A tyrosine on one of the target's helices lies in the middle of this site, where the starting nanobody meets it with framework, CDR2 and CDR3 side chains. The target is a bacterial coiled coil domain-containing protein, possibly just one domain of it. All structures and effects on binding described here are computed by a prediction model, not measured in a laboratory.

Target sequence: MNDIELYLKTKQAQLNEYEGKLKELKSSLSPTDAKANAELDERIKTVETKLEDGKSKLEALSKATKEELDAHKKAIDESFQAIYTHLAMS

Starting nanobody (VHH): QVQLQESGGGLVQPGGSLRLSCAASGFTISDYDMSWVRQAPGEGREWVSSIPRIGDTTYYADSVKGRFTIARDNVKNTLYLLMDSLKSDDTAVYYCARALFPGVYDSWGQGTQVTVSS

Predicted complex (target, then binder):
Amino acid sequence: MNDIELYLKTKQAQLNEYEGKLKELKSSLSPTDAKANAELDERIKTVETKLEDGKSKLEALSKATKEELDAHKKAIDESFQAIYTHLAMS
Amino acid sequence: QVQLQESGGGLVQPGGSLRLSCAASGFTISDYDMSWVRQAPGEGREWVSSIPRIGDTTYYADSVKGRFTIARDNVKNTLYLLMDSLKSDDTAVYYCARALFPGVYDSWGQGTQVTVSS
């Protein structure tokens, strides 16, 4: 297995994990605090957008030429970093 | 009982280096995304770096990229932050945090103070 195939498998596993944990978070929303639920829902929508962006970039990498590989990997890493940057505030 | 205990902070001159440690107990650090988050006086918390449970990629805020290194020692159950080329803007309390999900933390250490002063 080459480095790109391993990278893709690893990032797909991360996406799958994060999608699963996001579903668990959504199922824990309290019906008794409308403001807190609205704020959490906005954070969830932002996360869903960033995960979908990462998924799209992984699909593009799987189709990339050898000359394009480094640029695509960088774009994917930036998408995953954006998850941390946008969500690392509590 | 999940516990995180930071150490290694201190007073250092600009351009200096420090290594922060975070000893974890009550859980295995390789089972979780782990993060360093800092808080300067009068400021909100700022994400610094993360090491995901899955994969080898480490992530850094733009403000520390190229100067800080996050590492994990699974045998000692300890997270590290190696800080080089420190600047006055790096002055903060540094927290180790266990993430349920990026940006969602369920456990925090007490923090260790890093002060960068000429």
């Amino acid at each position: 297995m080459n480095d790109i195939e391993l990278y893709l498998k690893t990032k797909q596993a991360q996406l799958n994990e994060y999608e699963g944990k996001l579903k668990e978070l959504k199922s824990s929303l309290s019906p008794t605090d409308a403001k807190a639920n609205a704020e959490l829902d906005e954070r969830i929508k932002t996360v869903e957008t960033k995960l979908e962006d990462g998924k799209s970039k992984l699909e593009a990498l799987s189709k990339a030429t050898k000359e394009e590989l480094d640029a695509h990997k960088k774009a994917i890493d930036e998408s995953f970093q954006a998850i941390y940057t946008h969500l690392a505030m509590s | 009982q999940v516990q995180l205990q930071e150490s290694g902070g201190g007073l250092v001159q600009p351009g200096g280096s420090l290594r922060l440690s975070c000893a974890a107990s009550g859980f295995t650090i390789s089972d979780y995304d782990m993060s360093w988050v800092r808080q300067a006086p009068g400021e909100g918390r700022e994400w610094v770096s993360s090491i995901p449970r899955i994969g080898d990629t480490t992530y850094y805020a733009d403000s520390v990229k190229g100067r800080f290194t996050i590492a994990r020692d699974n045998v000692k159950n300890t997270l590290y932050l190696l800080m080089d080329s420190l600047k006055s803007d790096d002055t903060a309390v540094y927290y180790c945090a266990r993430a349920l999900f990026p940006g969602v933390y369920d456990s925090w250490g007490q923090g260790t103070q890093v002060t960068v002063s000429s």

That tyrosine is target Y84, and binder W47, S50, Y59 and P102 all rest against it. Target F80, Q81 and A88 lie along the same helix, while a second helical stretch offers Q14, E17, Y18 and K21. Every replacement is made in the binder, and each trial is compared with the parent, the best design up to that point.

## Trial 1: P52->L/V104->T

P52 in CDR2 only grazes target Q14, Y18 and Y84, and V104 in CDR3 is just as loosely in touch with target R43 and L87. With both replaced, predicted affinity is much higher, and this design becomes the parent. L52 lies against target Q14 and Y84, while binder S50, I54 and T57 gain hydrogen bonds. T104 has no steady contact here. Leucine plausibly fills space that proline leaves open, but this trial cannot divide the credit.

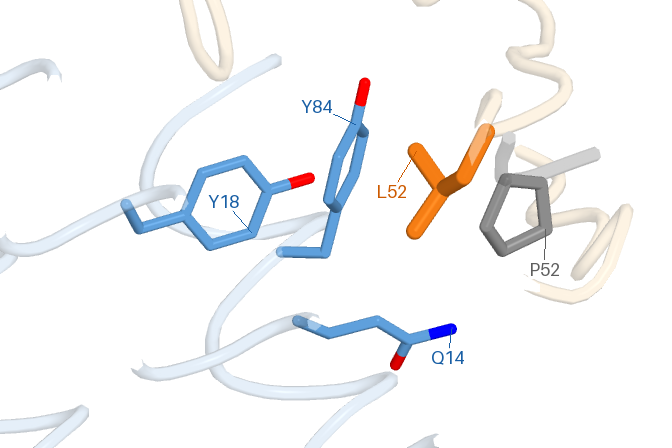
P52->L, with the old side chain in gray, the new one in orange and target Q14, Y18 and Y84 in blue. Only one of the repeated predictions is pictured each time, with dashes for its possible hydrogen bonds; the text follows the consensus of the predictions, so the two can differ.

## Trial 2: R53->S

R53 in CDR2 forms a salt bridge with target E17. The serine variant comes out ahead in the prediction and is carried forward. S53 makes no lasting contact, but binder T104 now settles against target E24. The bridge is evidently dispensable, perhaps because restraining a long, flexible arginine costs more than the charge pair returns.

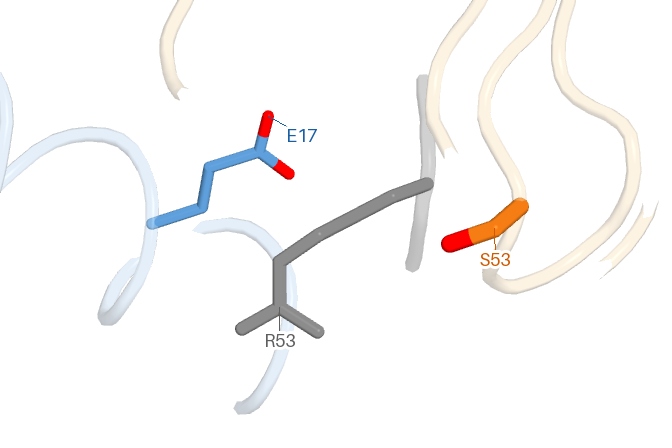
R53->S beside target E17.

## Trial 3: F101->S

The ring of F101 in CDR3 covers target G20 and K21. With serine, the design is less likely to bind, by the model, so F101 stays. S101 only brushes target E17 and K21, and binder T104 loses a hydrogen bond to target E24. Glycine leaves an open patch on a helix, which serine is probably too small to cover.

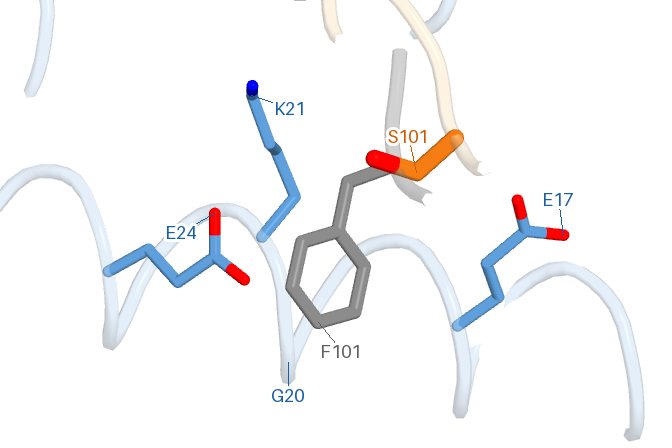
F101->S with target E17, G20, K21 and E24.

## Trial 4: Y59->S/G103->D

Y59 in CDR2 leans on target F80, Q81 and Y84, while G103 in CDR3 skims target K21, L87 and A88. The pair falls far behind in the prediction and is dropped. The model cannot place this binder reliably, so there are no new contacts to read. Losing the aromatic ring, adding a charge or both could be responsible.

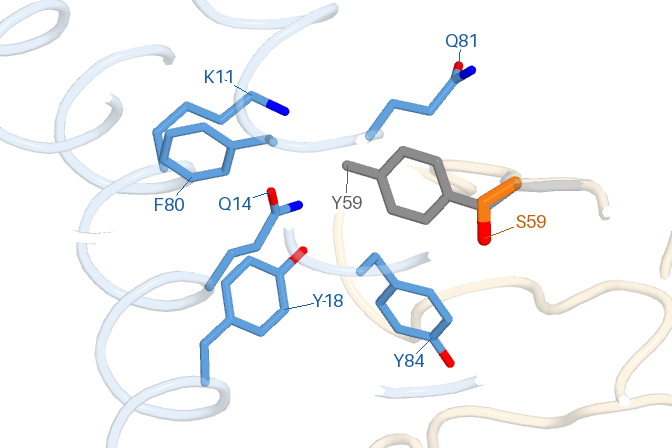
Y59->S, laid onto the parent's pose, with target K11, Q14, Y18, F80, Q81 and Y84.

## Trial 5: S50->Y

S50 in CDR2 sits against target Y84 and hydrogen-bonds to it. Predicted affinity is much lower with tyrosine, and the parent keeps serine. No dependable binding arrangement emerges. A likely explanation is that a second ring cannot fit where the small serine approaches the target's tyrosine so closely.

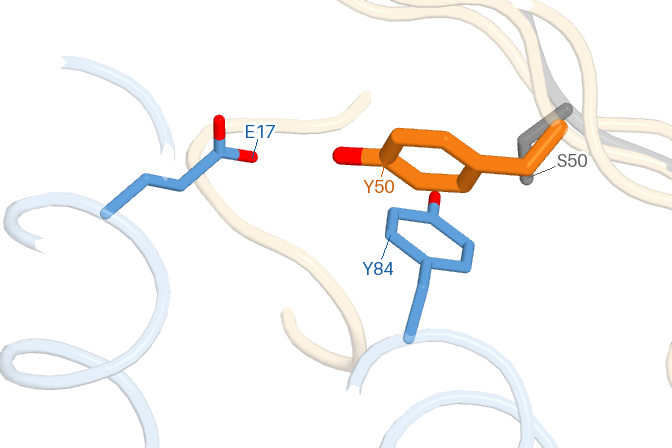
S50->Y, laid onto the parent's pose, with target E17 and Y84.

## Trial 6: F101->L

Leucine takes the place of the phenylalanine over target G20 and K21. Predicted affinity is about the same, and the parent is unchanged. L101 covers both residues and also reaches target E24. Taken with the serine result, this suggests that the position needs hydrophobic bulk, which does not have to be aromatic.

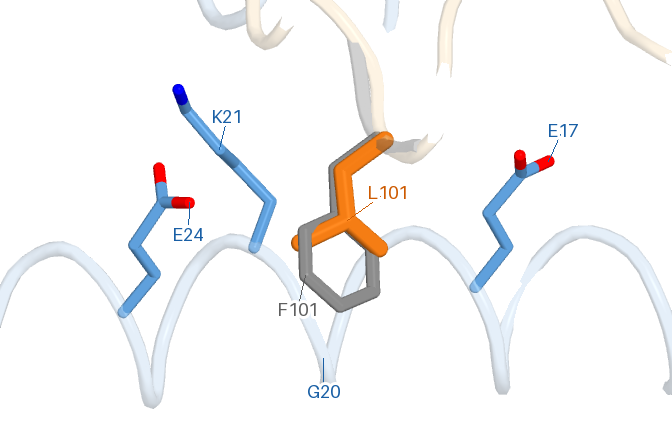
F101->L with target E17, G20, K21 and E24.

## Trial 7: P102->A

P102 in CDR3 nestles among target E17, Y18, Y84 and L87, and its backbone hydrogen-bonds to target K21. By the model, the alanine variant is far less likely to bind, and it is set aside. A102 touches target Y84, L87 and A88 but no longer the other helix. Binder F101 also leaves target G20, and binder T104 leaves target E24. Proline seems both to bridge the helices and to hold the loop in shape.

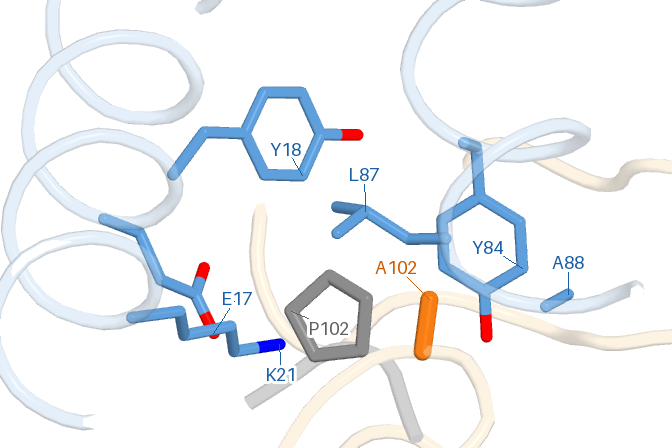
P102->A among target E17, Y18, K21, Y84, L87 and A88.

## Trial 8: T57->A

T57 in CDR2 hydrogen-bonds to target Q14. Alanine comes out about level in the prediction and is not adopted. A57 is only faintly in contact with that glutamine, and the backbone of binder I54 loses its bond to it too. These bonds appear to add little, possibly because water serves the glutamine equally well.

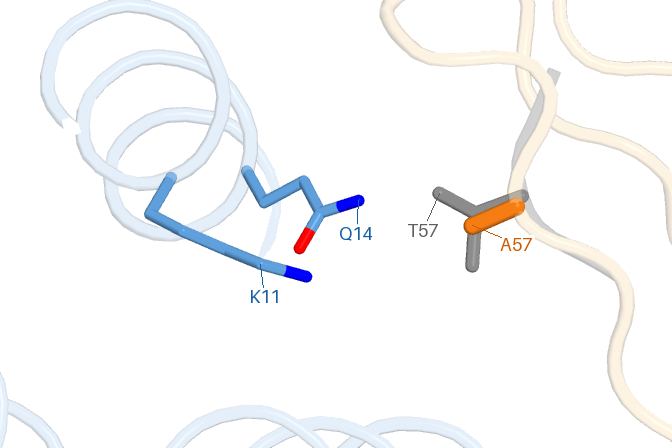
T57->A near target K11 and Q14.

## Trial 9: L52->V

L52 spans target Q14 and Y84. Shortening it to valine lowers predicted affinity, so leucine remains. V52 keeps target Y84 but not Q14, and binder T104 no longer rests on target E24. Both side chains are hydrophobic, so the difference probably lies in leucine's longer reach.

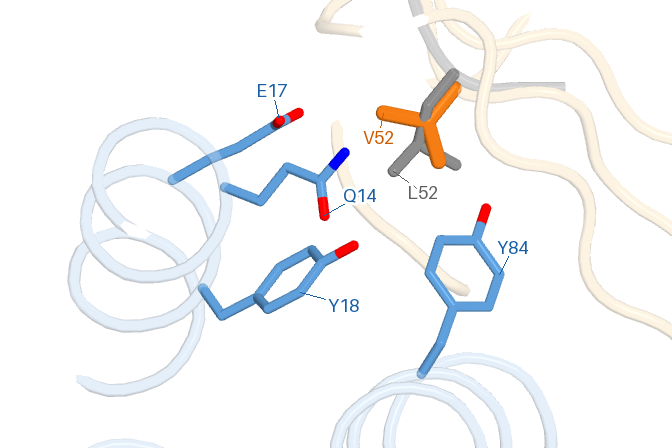
L52->V with target Q14, E17, Y18 and Y84.

## Trial 10: G103->D

Aspartate alone now replaces the glycine that lightly meets target K21, L87 and A88. The variant comes out far behind in the prediction and is discarded. D103 does form salt bridges with target K21 and R43, contact A88 and hydrogen-bond to S90. However, binder F101, P102 and T104 lose contacts with target G20, K21 and E24, respectively. The new interactions seem to draw CDR3 out of a more favorable position.

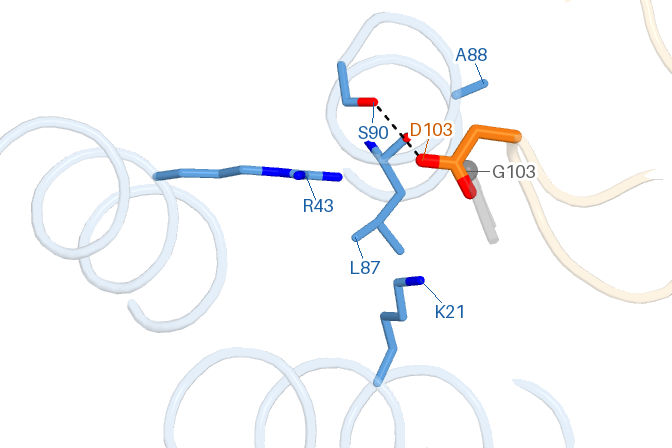
G103->D with target K21, R43, L87, A88 and S90.

## Trial 11: T104->V

In the parent, T104 hydrogen-bonds to target K21 and E24 and rests against the latter. Restoring the starting valine makes predicted affinity much lower, so threonine stays. V104 finds no stable partner, and several CDR2 contacts rearrange. Valine is nearly the same shape, with a methyl in place of the hydroxyl, which points to hydrogen bonding with the charged pair as threonine's contribution.

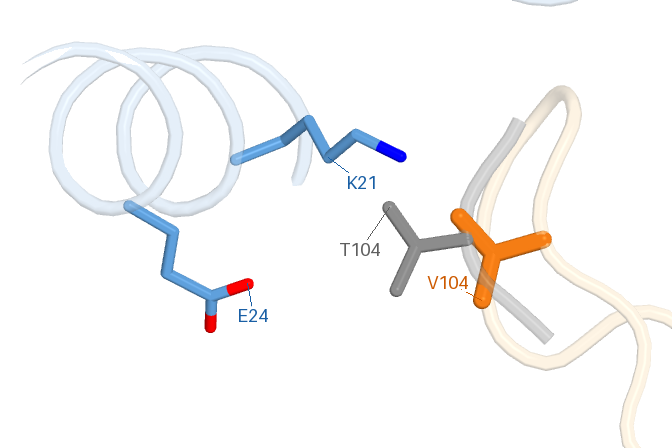
T104->V beside target K21 and E24.

## Trial 12: G103->R

The glycine near target K21, L87 and A88 becomes a long, positive residue. This design is much less likely to bind, by the model, and G103 is retained. R103 reaches target A88 and S90 but comes close to the like charge of target R43. As with aspartate, binder F101 leaves target G20, and binder P102 loses its bond to target K21. Since opposite charges disturb the same contacts, the loop probably needs glycine's small size or backbone freedom.

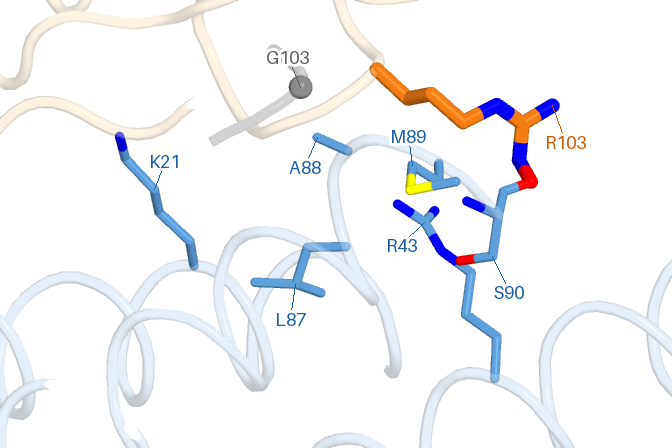
G103->R with target K21, R43, L87, A88, M89 and S90.

## Trial 13: Y59->L

Leucine replaces the tyrosine lying across target F80, Q81 and Y84. Predicted affinity is far lower, and the parent stands. L59 still meets target Q81 and Y84 but misses F80. Hydrophobic character alone seems insufficient here, where a longer, flat ring may better match the target's aromatic residues.

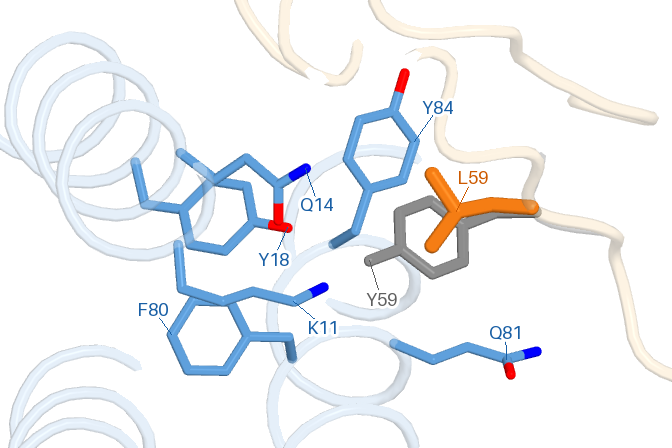
Y59->L with target K11, Q14, Y18, F80, Q81 and Y84.

## Trial 14: L52->P

The leucine against target Q14 and Y84 returns to the starting proline. The reversal lands far behind in the prediction and is not kept. P52 has no consistent contact, binder T57 loses its bond to target Q14, and binder Y59 slips off target F80. Proline probably lacks the reach to fill this space. Together with trial 11, this shows that both replacements from trial 1 matter to the model in the current parent.

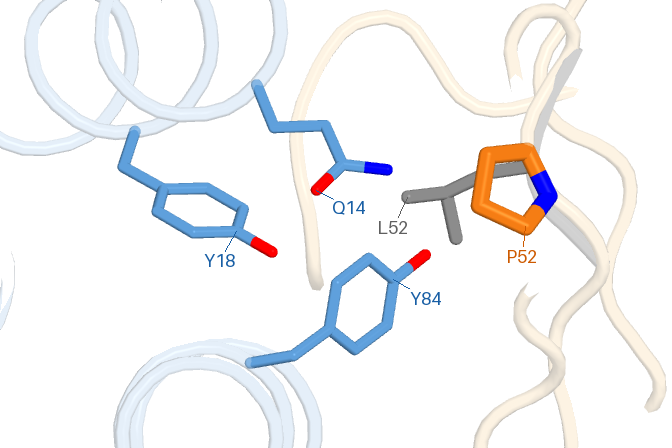
L52->P with target Q14, Y18 and Y84.

## Trial 15: P102->Y

A large aromatic residue replaces the proline seated among target E17, Y18, Y84 and L87. The model makes this variant far less likely to bind, so proline stays. Y102 merely grazes target K21 and L87, and the disturbance spreads, with binder W47, L52 and I54 losing target A88, Q14 and T10, respectively. Tyrosine seems too big for the space, and with alanine also behind, proline's particular shape looks important.

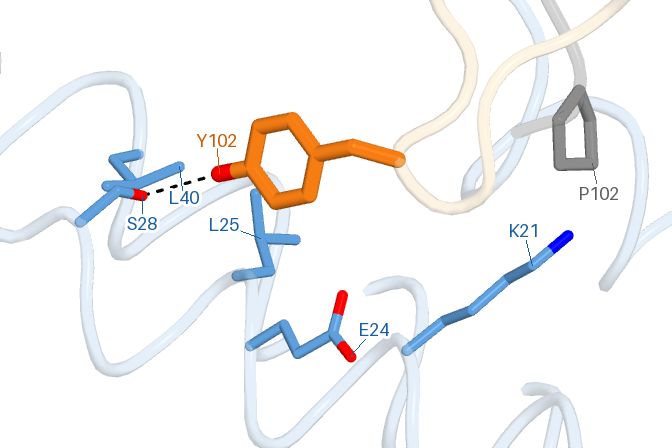
P102->Y, with the parent laid onto the new pose, near target K21, E24, L25, S28 and L40.

## Trial 16: T57->I/T104->V

Two threonines lose their hydroxyls: T57, bonded to target Q14, and T104, bonded to target K21 and E24. Predicted affinity is much lower, and the pair is rejected. I57 lies against target Q14, V104 holds no steady contact, and binder P102 loses its bond to target K21. T104->V had a large effect alone and could account for this result, leaving the effect of isoleucine unclear.

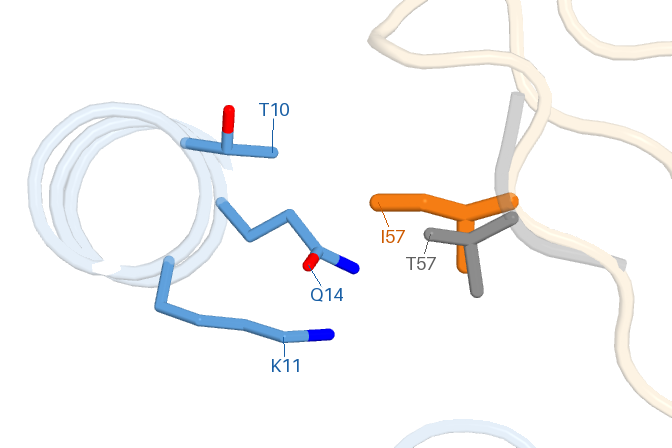
T57->I in the double variant, with target T10, K11 and Q14.

## Trial 17: T57->I

Only the threonine bonded to target Q14 is replaced, with binder T104 left in place. This design comes out ahead in the prediction and becomes the parent. I57 lightly touches target T10, K11 and Q14. Binder Y59 gains a hydrogen bond to target Q14 and leaves F80, while binder I54 loses its backbone bond to that glutamine. These contacts do not clearly explain the gain, though alanine's neutral result suggests that added bulk matters more than removing the hydroxyl. The loss in trial 16 now traces to T104->V.

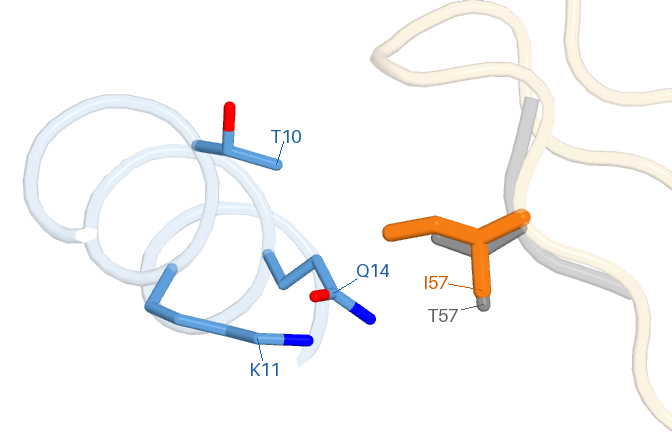
T57->I alone, with target T10, K11 and Q14.

## Trial 18: D33->F/F101->S

D33 in CDR1 sits near the like charge of target E17, and F101 now covers target E17, G20 and K21. With both replaced, binding is far less likely, by the model, and neither is carried forward. The binder has no trustworthy placement. F101->S was already unfavorable in the previous parent, and a bulky F33 may add crowding, but D33->F is not tested alone.

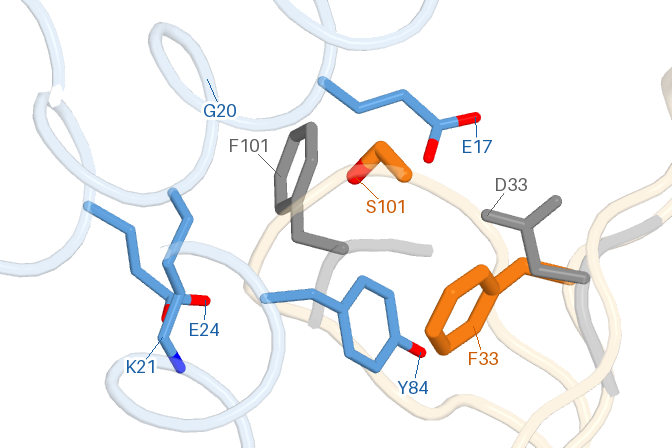
D33->F/F101->S, laid onto the parent's pose, with target E17, G20, K21, E24 and Y84.

## Trial 19: Y59->R

Y59 hydrogen-bonds to target Q14 and lies on target Q81 and Y84. Arginine gives much lower predicted affinity, so tyrosine is kept. The model settles on no reliable complex. As the leucine result also suggests, this spot probably needs a broad, rigid ring, for which a flexible charged chain is a poor substitute.

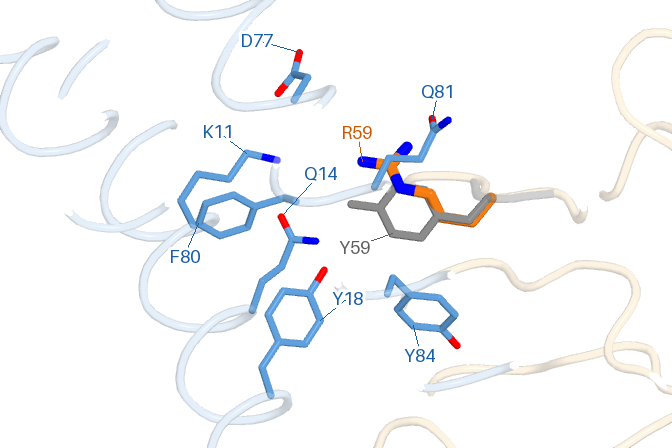
Y59->R, laid onto the parent's pose, with target K11, Q14, Y18, D77, F80, Q81 and Y84.

## The resulting design

The best design overall is that of trial 17, which differs from the start by P52->L/R53->S/T57->I/V104->T. Its predicted affinity is much higher than the starting nanobody's, and its interface is modelled with confidence.

Final sequence: QVQLQESGGGLVQPGGSLRLSCAASGFTISDYDMSWVRQAPGEGREWVSSILSIGDITYYADSVKGRFTIARDNVKNTLYLLMDSLKSDDTAVYYCARALFPGTYDSWGQGTQVTVSS

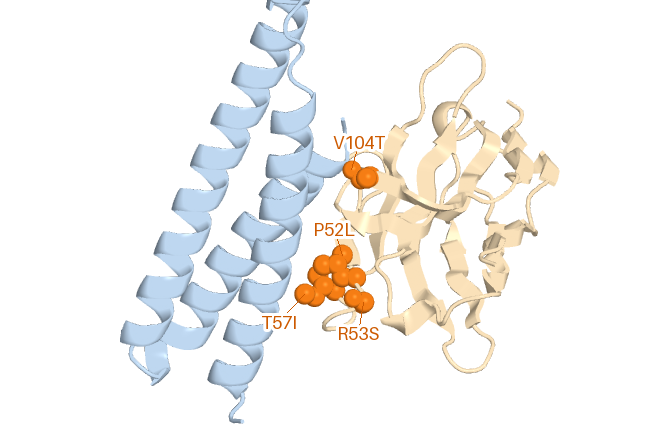
The whole final complex, with the target in pale blue, the binder in pale orange and side chains that differ from the start as orange spheres.

## What this target wants

The predictions favor a binder that closely surrounds target Y84 while also holding the other helix. In CDR2, that means a small serine at 50 to bond with the tyrosine, a leucine at 52 long enough to reach target Q14 as well, and an aromatic tyrosine at 59. Serine is preferred to arginine at 53, and isoleucine to threonine at 57. Framework W47 covers target Y84, T85, A88 and M89, though no trial varies it.

In CDR3, the predictions favor a large hydrophobic residue at 101, either phenylalanine or leucine, over target G20 and K21. It is followed by proline at 102 between the helices, glycine at 103, and threonine at 104 with its hydroxyl available to target K21 and E24.

By the model, the things to avoid are large rings at binder positions 50 and 102, smaller side chains at 52 and 102, serine at 101, loss of the ring at 59, either charge at 103 and valine at 104. A new salt bridge is not worth having here if it costs CDR3 its fit against the target.